# Designing a minibinder for a shrimp protein kinase

The target is mitogen-activated protein kinase 11-like from Penaeus vannamei.

Target sequence: MAEYLKRTKGWRPSFLGRGAFGVVNLVSNGQEKLVVKLIDRLEERSFLREARALSKVSGVDGLQQVEAVVLDHEYFIIISQFAGASLGVSVEKQQVSPAQLEAALDQVCAALKRMHKAGVTHLDLHRDNVCLLLEEERVQATLIDLGLSRFEAEQHFEENQQADRRAYRKLGVEMKAVLEQGPAAEDEGHRKGKERRKKGKAKEAKKKLSR

Starting binder sequence: NLGILVDVTLRRGDKTYTQRVLLFVNDDAGEVPKRALAFLDDDDGSDLILLTVRVTPDDDDDDATVVVSADDPDVEVDSSVEVSDDPDEALRRF

Predicted structure:
């Protein structure tokens, strides 16, 4: 897999993660970053579901934007725009303010509504399937990994929409809790033996969680 | 939105490579460059070549002008294009 990508001229691959059906790499040069997902040819049904979902959300703000889909003899290949680092990682590393997190969650909600209007439910919404681009005070959130999507034409669409809404609410609660508790969790002895101020949490996290 | 199937033929030296590419393009947007990757398998391994696919939707019908170029001067590119106003149908043909 990584060998398959290492022979790029001027493009450097790096591993981003594994999905249920494929391996994801960042391929970058000095100007551009592209996300390359390799799906084994044996996973045709999973590929077709993801590709169909991506076609339906093409041009929809806040959803993963595909550049191209390529048929190779070993892989189905999905090439997408880079959408930033994981929301989960960004919050755990205290790289977002509470205001930025609120803005990101609002954008996720809006993107989910646009996705449902396009006839697609995500059904795998969690902290690692939201990406954030961070620029100073601004945040741009994008929903990714549409491999478990279900469509309006399939059964249970309204139930699936409600499942996405429940996942969104759970995501919001979890990410807010992690942001508030970050620095406190790394100093167990100090925090247990002392009175904890309600408002000091963010300042402590940055110094205690550097890894 | 448009589904665009592109059969790409690439030539480098005395070897020929073929690859199928599928694009999704908003037919209300003007010219939009898309990035694709071509995979050139040789006896020694695989090379990855960046392709720029320029799509200009045609306002008068359900067609588009597509120009494919490679970022490697040693690679010649020809393409054959099928444009669909139904991306789901294009995906099924892919």
């Amino acid at each position: 897999m990584a060998e398959y990508l290492k022979r790029t001229k001027g493009w450097r691959p790096s591993f981003l993660g594994r999905g249920a059906f494929g391996v994801v790499n960042l391929v970058s040069n000095g100007q551009e970053k592209l996300v390359v997902k390799l799906i084994d040819r044996l996973e045709e049904r999973s590929f077709l579901r993801e590709a169909r979902a991506l076609s339906k959300v093409s041009g929809v703000d806040g959803l993963q934007q595909v550049e191209a889909v390529v048929l190779d003899h070993e892989y189905f290949i999905i090439i997408s725009q880079f959408a930033g680092a994981s929301l989960g990682v960004s919050v755990e590393k205290q790289q977002v303010s509470p205001a930025q997190l609120e803005a990101a969650l609002d954008q996720v909600c809006a993107a989910l509504k646009r996705m449902h209007k396009a006839g697609v439910t995500h059904l795998d919404l969690h902290r690692d399937n939201v990406c954030l681009l961070l620029e100073e005070e601004r945040v741009q959130a994008t929903l990714i990994d549409l491999g478990l999507s279900r469509f309006e034409a399939e059964q249970h669409f309204e139930e699936n929409q409600q499942a996405d809404r429940r996942a969104y609410r759970k995501l919001g609660v979890e990410m807010k809790a992690v942001l508030e508790q970050g620095p406190a969790a790394e100093d167990e002895g100090h925090r247990k033996g002392k009175e904890r101020r309600k408002k000091g949490k963010a300042k402590e996290a940055k110094k205690k969680l550097s890894r | 939105n448009l589904g665009i199937l592109v059969d790409v033929t690439l030539r480098r030296g005395d070897k020929t490579y073929t690859q199928r590419v599928l694009l999704f393009v908003n037919d209300d947007a003007g010219e939009v460059p898309k990035r694709a990757l071509a995979f050139l398998d040789d006896d020694d391994g695989s090379d990855l070549i960046l392709l720029t696919v320029r799509v200009t939707p045609d306002d008068d019908d359900d067609d588009a002008t597509v120009v494919v170029s490679a970022d490697d001067p040693d690679v010649e590119v020809d393409s054959s294009v099928e444009v669909s106003d139904d991306p789901d149908e294009a995906l099924r043909r892919f």

Every structure and effect described here comes from comparing computed models of the complex, not from measurement.

## Mutant 1

Q: If the binder carries proline in place of Leu37, alanine in place of Leu50 and isoleucine in place of Val77, does it bind more strongly?

A: No, binding is predicted to weaken. Pro37 keeps leucine's contact with target Ile79 and adds Val70 and Ile77, but Ala50 loses target Trp11 and the binder shifts. Binder position 77 makes no steady contact either way. Proline lacks a backbone NH and may disturb its strand, though its effect is not isolated. The starting design remains the baseline.

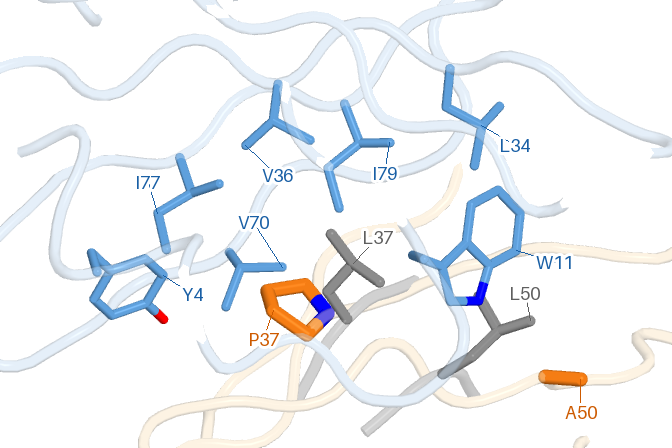
Proline in place of Leu37 and alanine in place of Leu50 near target Trp11, Val70, Ile77 and Ile79, with old side chains gray, new ones orange and target residues blue. In every panel, a dashed line is a polar contact in that particular model; the text follows the consensus of the predictions, so the two can differ.

## Mutant 2

Q: How would you describe the impact of glutamate in place of Arg12, tryptophan in place of Lys34 and glutamine in place of Asp88 in the binder?

A: Strongly negative, the models suggest. Asp88, in the binder's helix, forms salt bridges with target Arg52 and Lys56. Neutral Gln88 offers hydrogen bonds to Ser55 and the Arg52 backbone instead, probably a poor exchange beside these positive charges. Trp34 only grazes target Glu67, where lysine rested, and position 12 has no steady partner. The baseline stands.

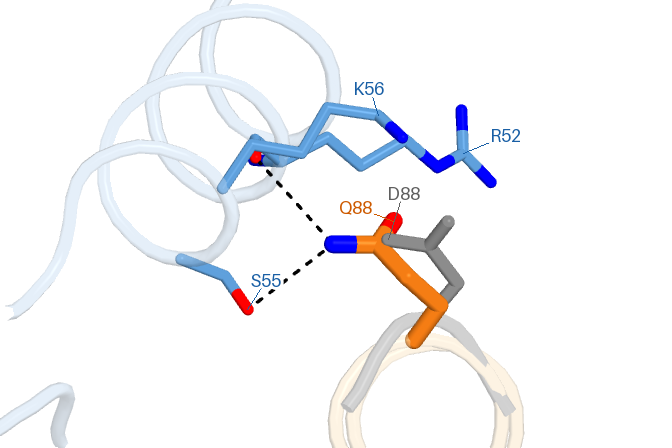
Glutamine in place of Asp88, with target Arg52, Ser55 and Lys56.

## Mutant 3

Q: Is lysine in place of binder Leu91 harmful or helpful to the complex?

A: Harmful, by prediction. Leu91 lies against Leu48, Ala51 and Arg52 of a target helix. Lysine loses the Leu48 contact and brings a positive charge close to Arg52. Lost hydrophobic contact and repulsion probably both contribute, and the baseline keeps leucine.

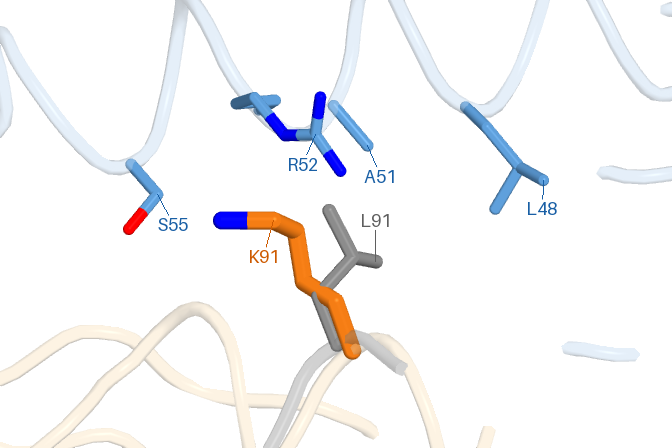
Lysine in place of Leu91, with target Leu48, Ala51, Arg52 and Ser55.

## Mutant 4

Q: What happens to affinity with tryptophan in place of Leu23, methionine in place of Leu37 and arginine in place of Gly45 in the binder?

A: Predicted affinity decreases. Trp23 meets target Ala68 as leucine did, Met37 reaches beyond Ile79 to Trp11, Val27 and Leu34, and Arg45 settles against Lys6. Binder Lys34 loses target Glu67. Arginine may be unwelcome beside a lysine, but the contacts give no clear explanation. The baseline is unchanged.

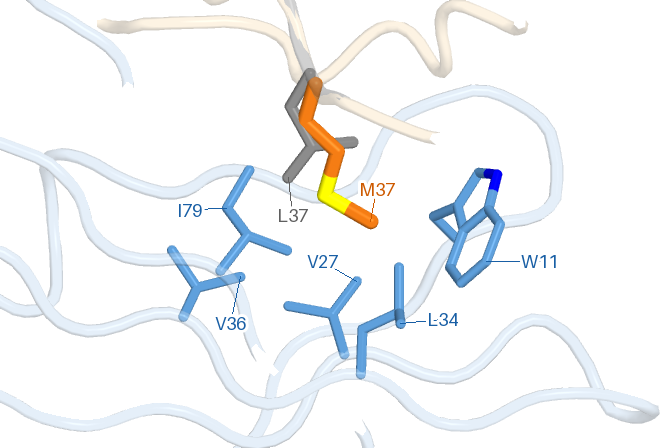
Methionine in place of Leu37, with target Trp11, Val27, Leu34 and Ile79.

## Mutant 5

Q: Which direction does binding move with isoleucine in place of Gln19, tryptophan in place of Val21 and isoleucine in place of Leu37 in the binder?

A: Downward, in the prediction. Ile19 only brushes target Val70, which glutamine lay against, while Trp21 makes firmer contact there than valine did. Ile37 keeps target Ile79 and adds Val36. All three are hydrophobic, so shape may be the difficulty where the binder and target strands meet. None is carried forward.

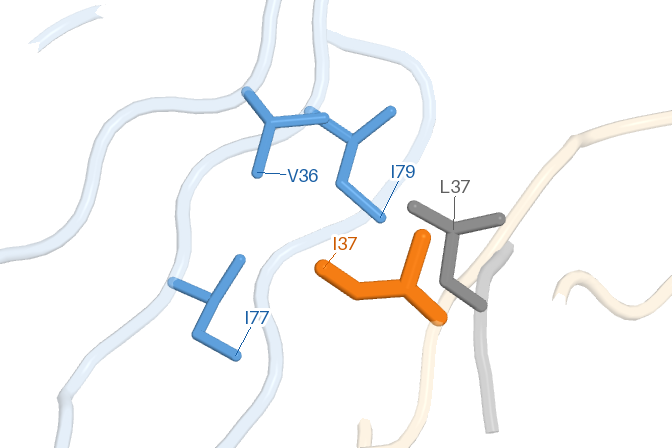
Isoleucine in place of Leu37, with target Val36, Ile77 and Ile79.

## Mutant 6

Q: If the binder carries only alanine in place of Leu50, does it bind more strongly?

A: Yes, binding is predicted to strengthen. Ala50 still touches target Trp11, binder Leu48 now joins it there, and binder Leu37 gains target Leu34. The smaller side chain probably lets its neighbors settle closer. This suggests that mutant 1 suffered from its other substitutions, or from the combination. This mutant becomes the baseline.

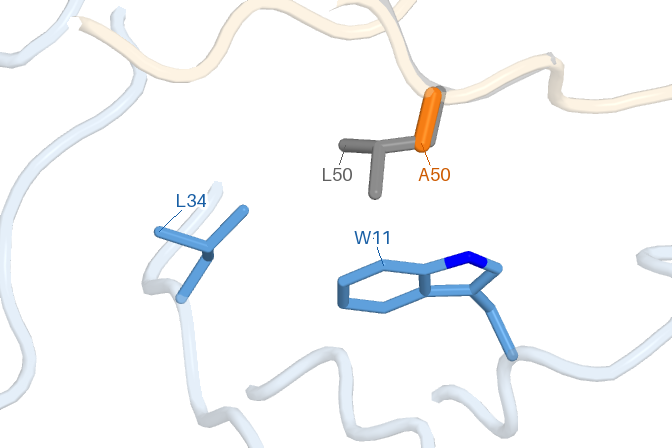
Alanine in place of Leu50, with target Trp11 and Leu34.

## Mutant 7

Q: How would you describe the impact of glycine in place of Lys34, glutamine in place of Arg35 and threonine in place of Asp41 in the binder?

A: Negative, according to the models. Gly34 gives up lysine's hydrogen bond to the target Val66 backbone and most of its contact with Glu67. Gln35 touches target Trp11 and Leu34 but loses arginine's salt bridge with Glu32 and backbone hydrogen bond to Glu67. Thr41 loses a faint contact with target His73. The binder shifts, plausibly because this strand has lost polar anchors. The baseline stays.

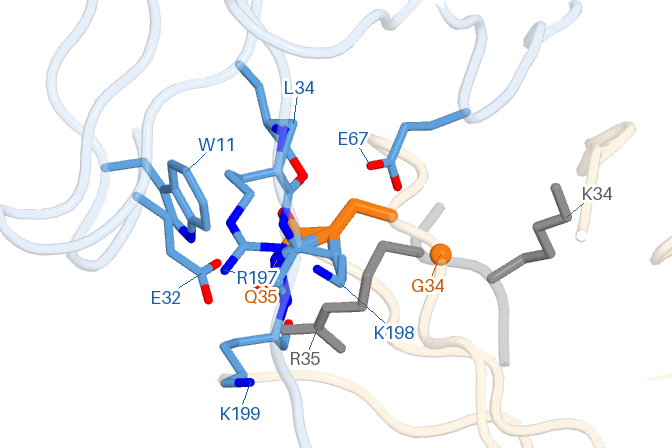
Glutamine in place of Arg35 and glycine in place of Lys34, with target Trp11, Glu32, Leu34 and Glu67.

## Mutant 8

Q: Is aspartate in place of binder Pro87 harmful or helpful?

A: Neither; the predicted effect is roughly neutral. Proline scarcely reaches target Ser55, whereas aspartate hydrogen-bonds to it. Meanwhile, binder Leu91 loses target Phe47. The baseline retains proline.

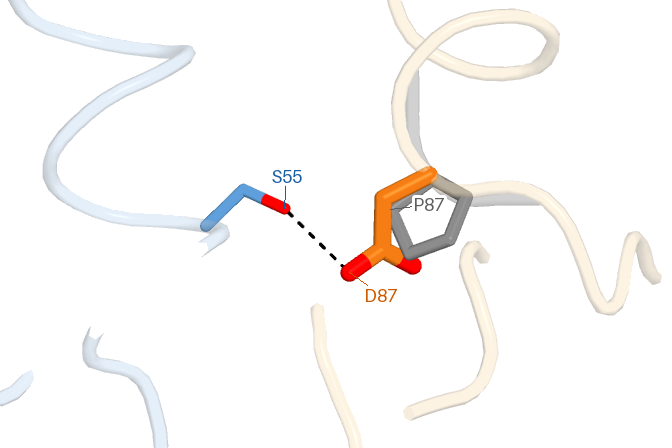
Aspartate in place of Pro87, with target Ser55.

## Mutant 9

Q: What is the effect on affinity of isoleucine in place of Val25, isoleucine in place of Leu37 and lysine in place of Leu48 in the binder?

A: Affinity is expected to decrease. Ile25, like valine, only skims target Ser58. Ile37 keeps target Ile79 but trades Leu34 for Thr8. Lys48 leaves target Trp11 and hydrogen-bonds to the backbone at Tyr4 and Lys9, while binder Phe39 loses target Leu5. The new polar bonds may not repay the lost hydrophobic contacts. The baseline holds.

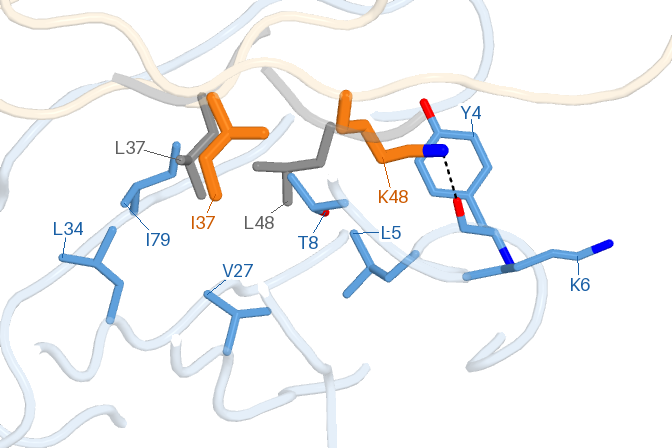
Lysine in place of Leu48 and isoleucine in place of Leu37, with target Tyr4, Thr8, Leu34 and Ile79.

## Mutant 10

Q: Which way does binding move with arginine in place of Asp27, phenylalanine in place of Lys34 and methionine in place of Phe94 in the binder?

A: Upward, the models predict. Position 27, in a loop, has no steady target contact. Phe34 stays against target Glu67 without lysine's hydrogen bond to Val66. At the binder's C-terminus, Met94 keeps target Val69, Val70 and Leu71 but gives up Phe47. Flexible methionine might fit more easily, but the contacts do not explain the gain. All three substitutions enter the baseline.

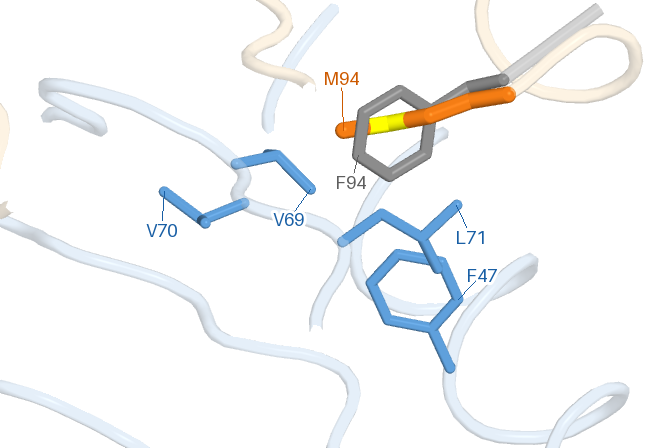
Methionine in place of Phe94, with target Phe47, Val69, Val70 and Leu71.

## Mutant 11

Q: If this baseline carries aspartate in place of Pro87, does it bind more strongly?

A: No, predicted binding stays about the same. Aspartate again turns a glancing contact with target Ser55 into a hydrogen bond, this time without a loss elsewhere. That bond may be worth little more than the bonds to water it replaces. Proline stays.

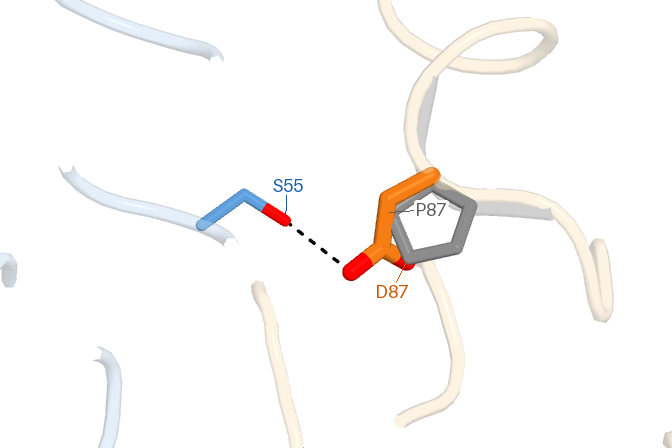
Aspartate in place of Pro87, with target Ser55.

## Mutant 12

Q: How would you describe the impact of tryptophan in place of Phe24, isoleucine in place of Val77 and aspartate in place of Pro87 in the binder?

A: Negative, by prediction. Trp24 keeps phenylalanine's contacts with target Ser55, Val66 and Val69, and both it and Asp87 hydrogen-bond to Ser55. Binder Ile77 has no steady contact, though it could affect the fold. Nothing visibly lost accounts for the decline, and the baseline is kept.

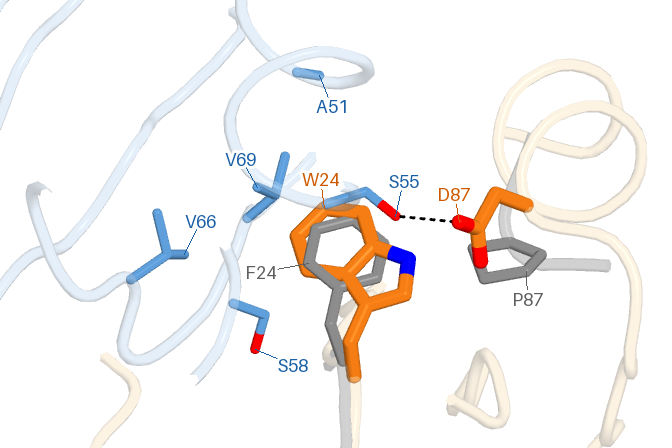
Tryptophan in place of Phe24 and aspartate in place of Pro87, with target Ser55, Val66 and Val69.

## Mutant 13

Q: Is aspartate in place of binder Pro73 harmful or helpful?

A: Neither; the models put it close to neutral. This loop position makes no steady target contact with either residue, so the new charge probably has nothing to act on. The baseline is unchanged.

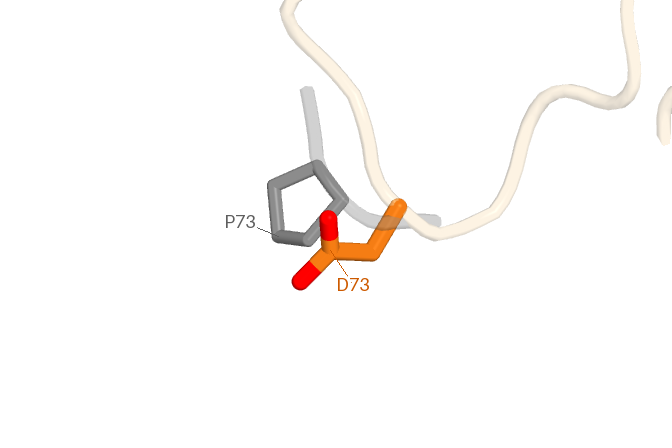
Aspartate in place of Pro73, with no target residue close enough to be drawn.

## Mutant 14

Q: How does affinity respond to leucine in place of Arg20, isoleucine in place of Phe24 and lysine in place of Leu48 in the binder?

A: Predicted affinity decreases sharply. Leu20 preserves the backbone pairing with target Leu71. Ile24 keeps target Ser55 but loses Val66 and Val69. Lys48 swaps light contacts around target Trp11 for backbone hydrogen bonds at Tyr4 and Lys9, and binder Leu37 loses target Leu34. Removing the aromatic ring is a plausible cause, though Lys48 also featured in weaker mutant 9. None is adopted.

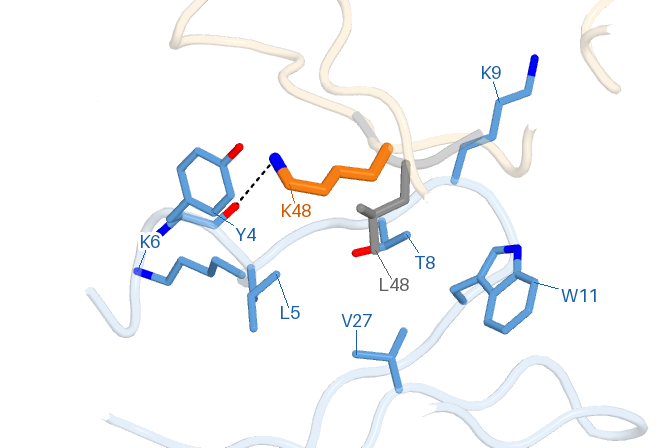
Lysine in place of Leu48, with target Tyr4, Thr8, Lys9 and Trp11.

## Mutant 15

Q: Which direction does binding move with leucine in place of Gln19, tryptophan in place of Phe24 and valine in place of Pro57 in the binder?

A: Upward, in the prediction. Leu19 keeps glutamine's contact with target Val70, a natural partner for leucine. Trp24 retains target Ser55, Val66 and Val69 and now reaches Leu54. Position 57 has no steady contact. Elsewhere, binder Phe39 gains target Met1 and Leu38, while binder Asp88 slips off Arg52. The larger ring may help, but mutant 12 shows that any benefit depends on context. This mutant becomes the baseline.

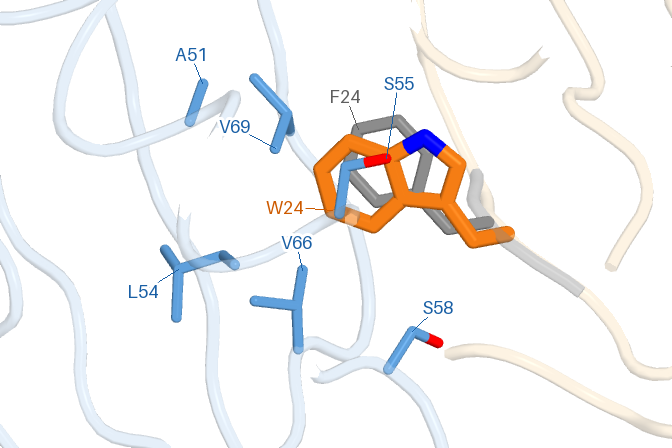
Tryptophan in place of Phe24, with target Leu54, Ser55, Val66 and Val69.

## The resulting design

Mutant 15 is the best design, predicted to bind far better than the start, with a confidently modelled interface. It carries Leu19, Trp24, Arg27, Phe34, Ala50, Val57 and Met94.

Final binder sequence: NLGILVDVTLRRGDKTYTLRVLLWVNRDAGEVPFRALAFLDDDDGSDLIALTVRVTVDDDDDDATVVVSADDPDVEVDSSVEVSDDPDEALRRM

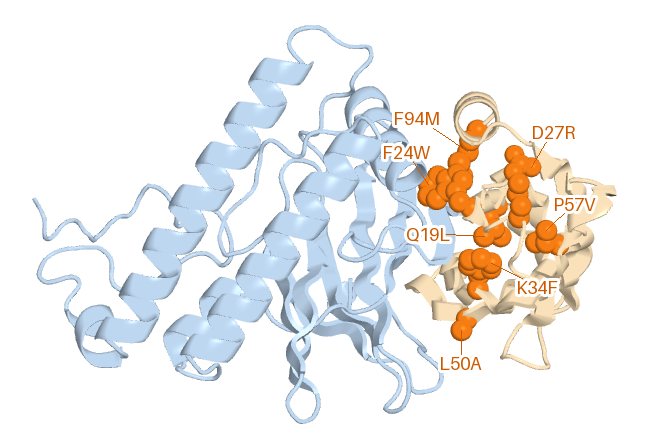
The whole final complex, with the target pale blue, the binder pale orange and side chains that differ from the start as orange spheres.

## What the target wants

The predictions favor a binder strand that pairs, through the backbone of Arg20 and Leu22, with target Leu71 and Val69. Hydrophobic side chains surround it: binder Leu19 and Met94 near target Val70, an aromatic ring at 24 over Val66 and Val69, Leu37 and Phe39 near Ile79 and Ile77, and Leu91 against the helix. Beside target Trp11, they favor a small residue at binder position 50, the only gain traced to a single substitution, with Leu48 alongside.

The favored design also matches charges. Binder Arg35 meets target Glu32, Asp88 meets Lys56, and Asp42, Asp44, Asp47 and Asp72 meet the basic loop bearing Lys6, Arg7 and Lys9.

The predictions argue against lysine at binder position 91. With less certainty, since these substitutions come only in groups, they disfavor lysine at 48, isoleucine at 24 or 77, replacing Leu37, and removing the charge at 35 or 88. An extra hydrogen bond from position 87 to target Ser55 brings no predicted gain.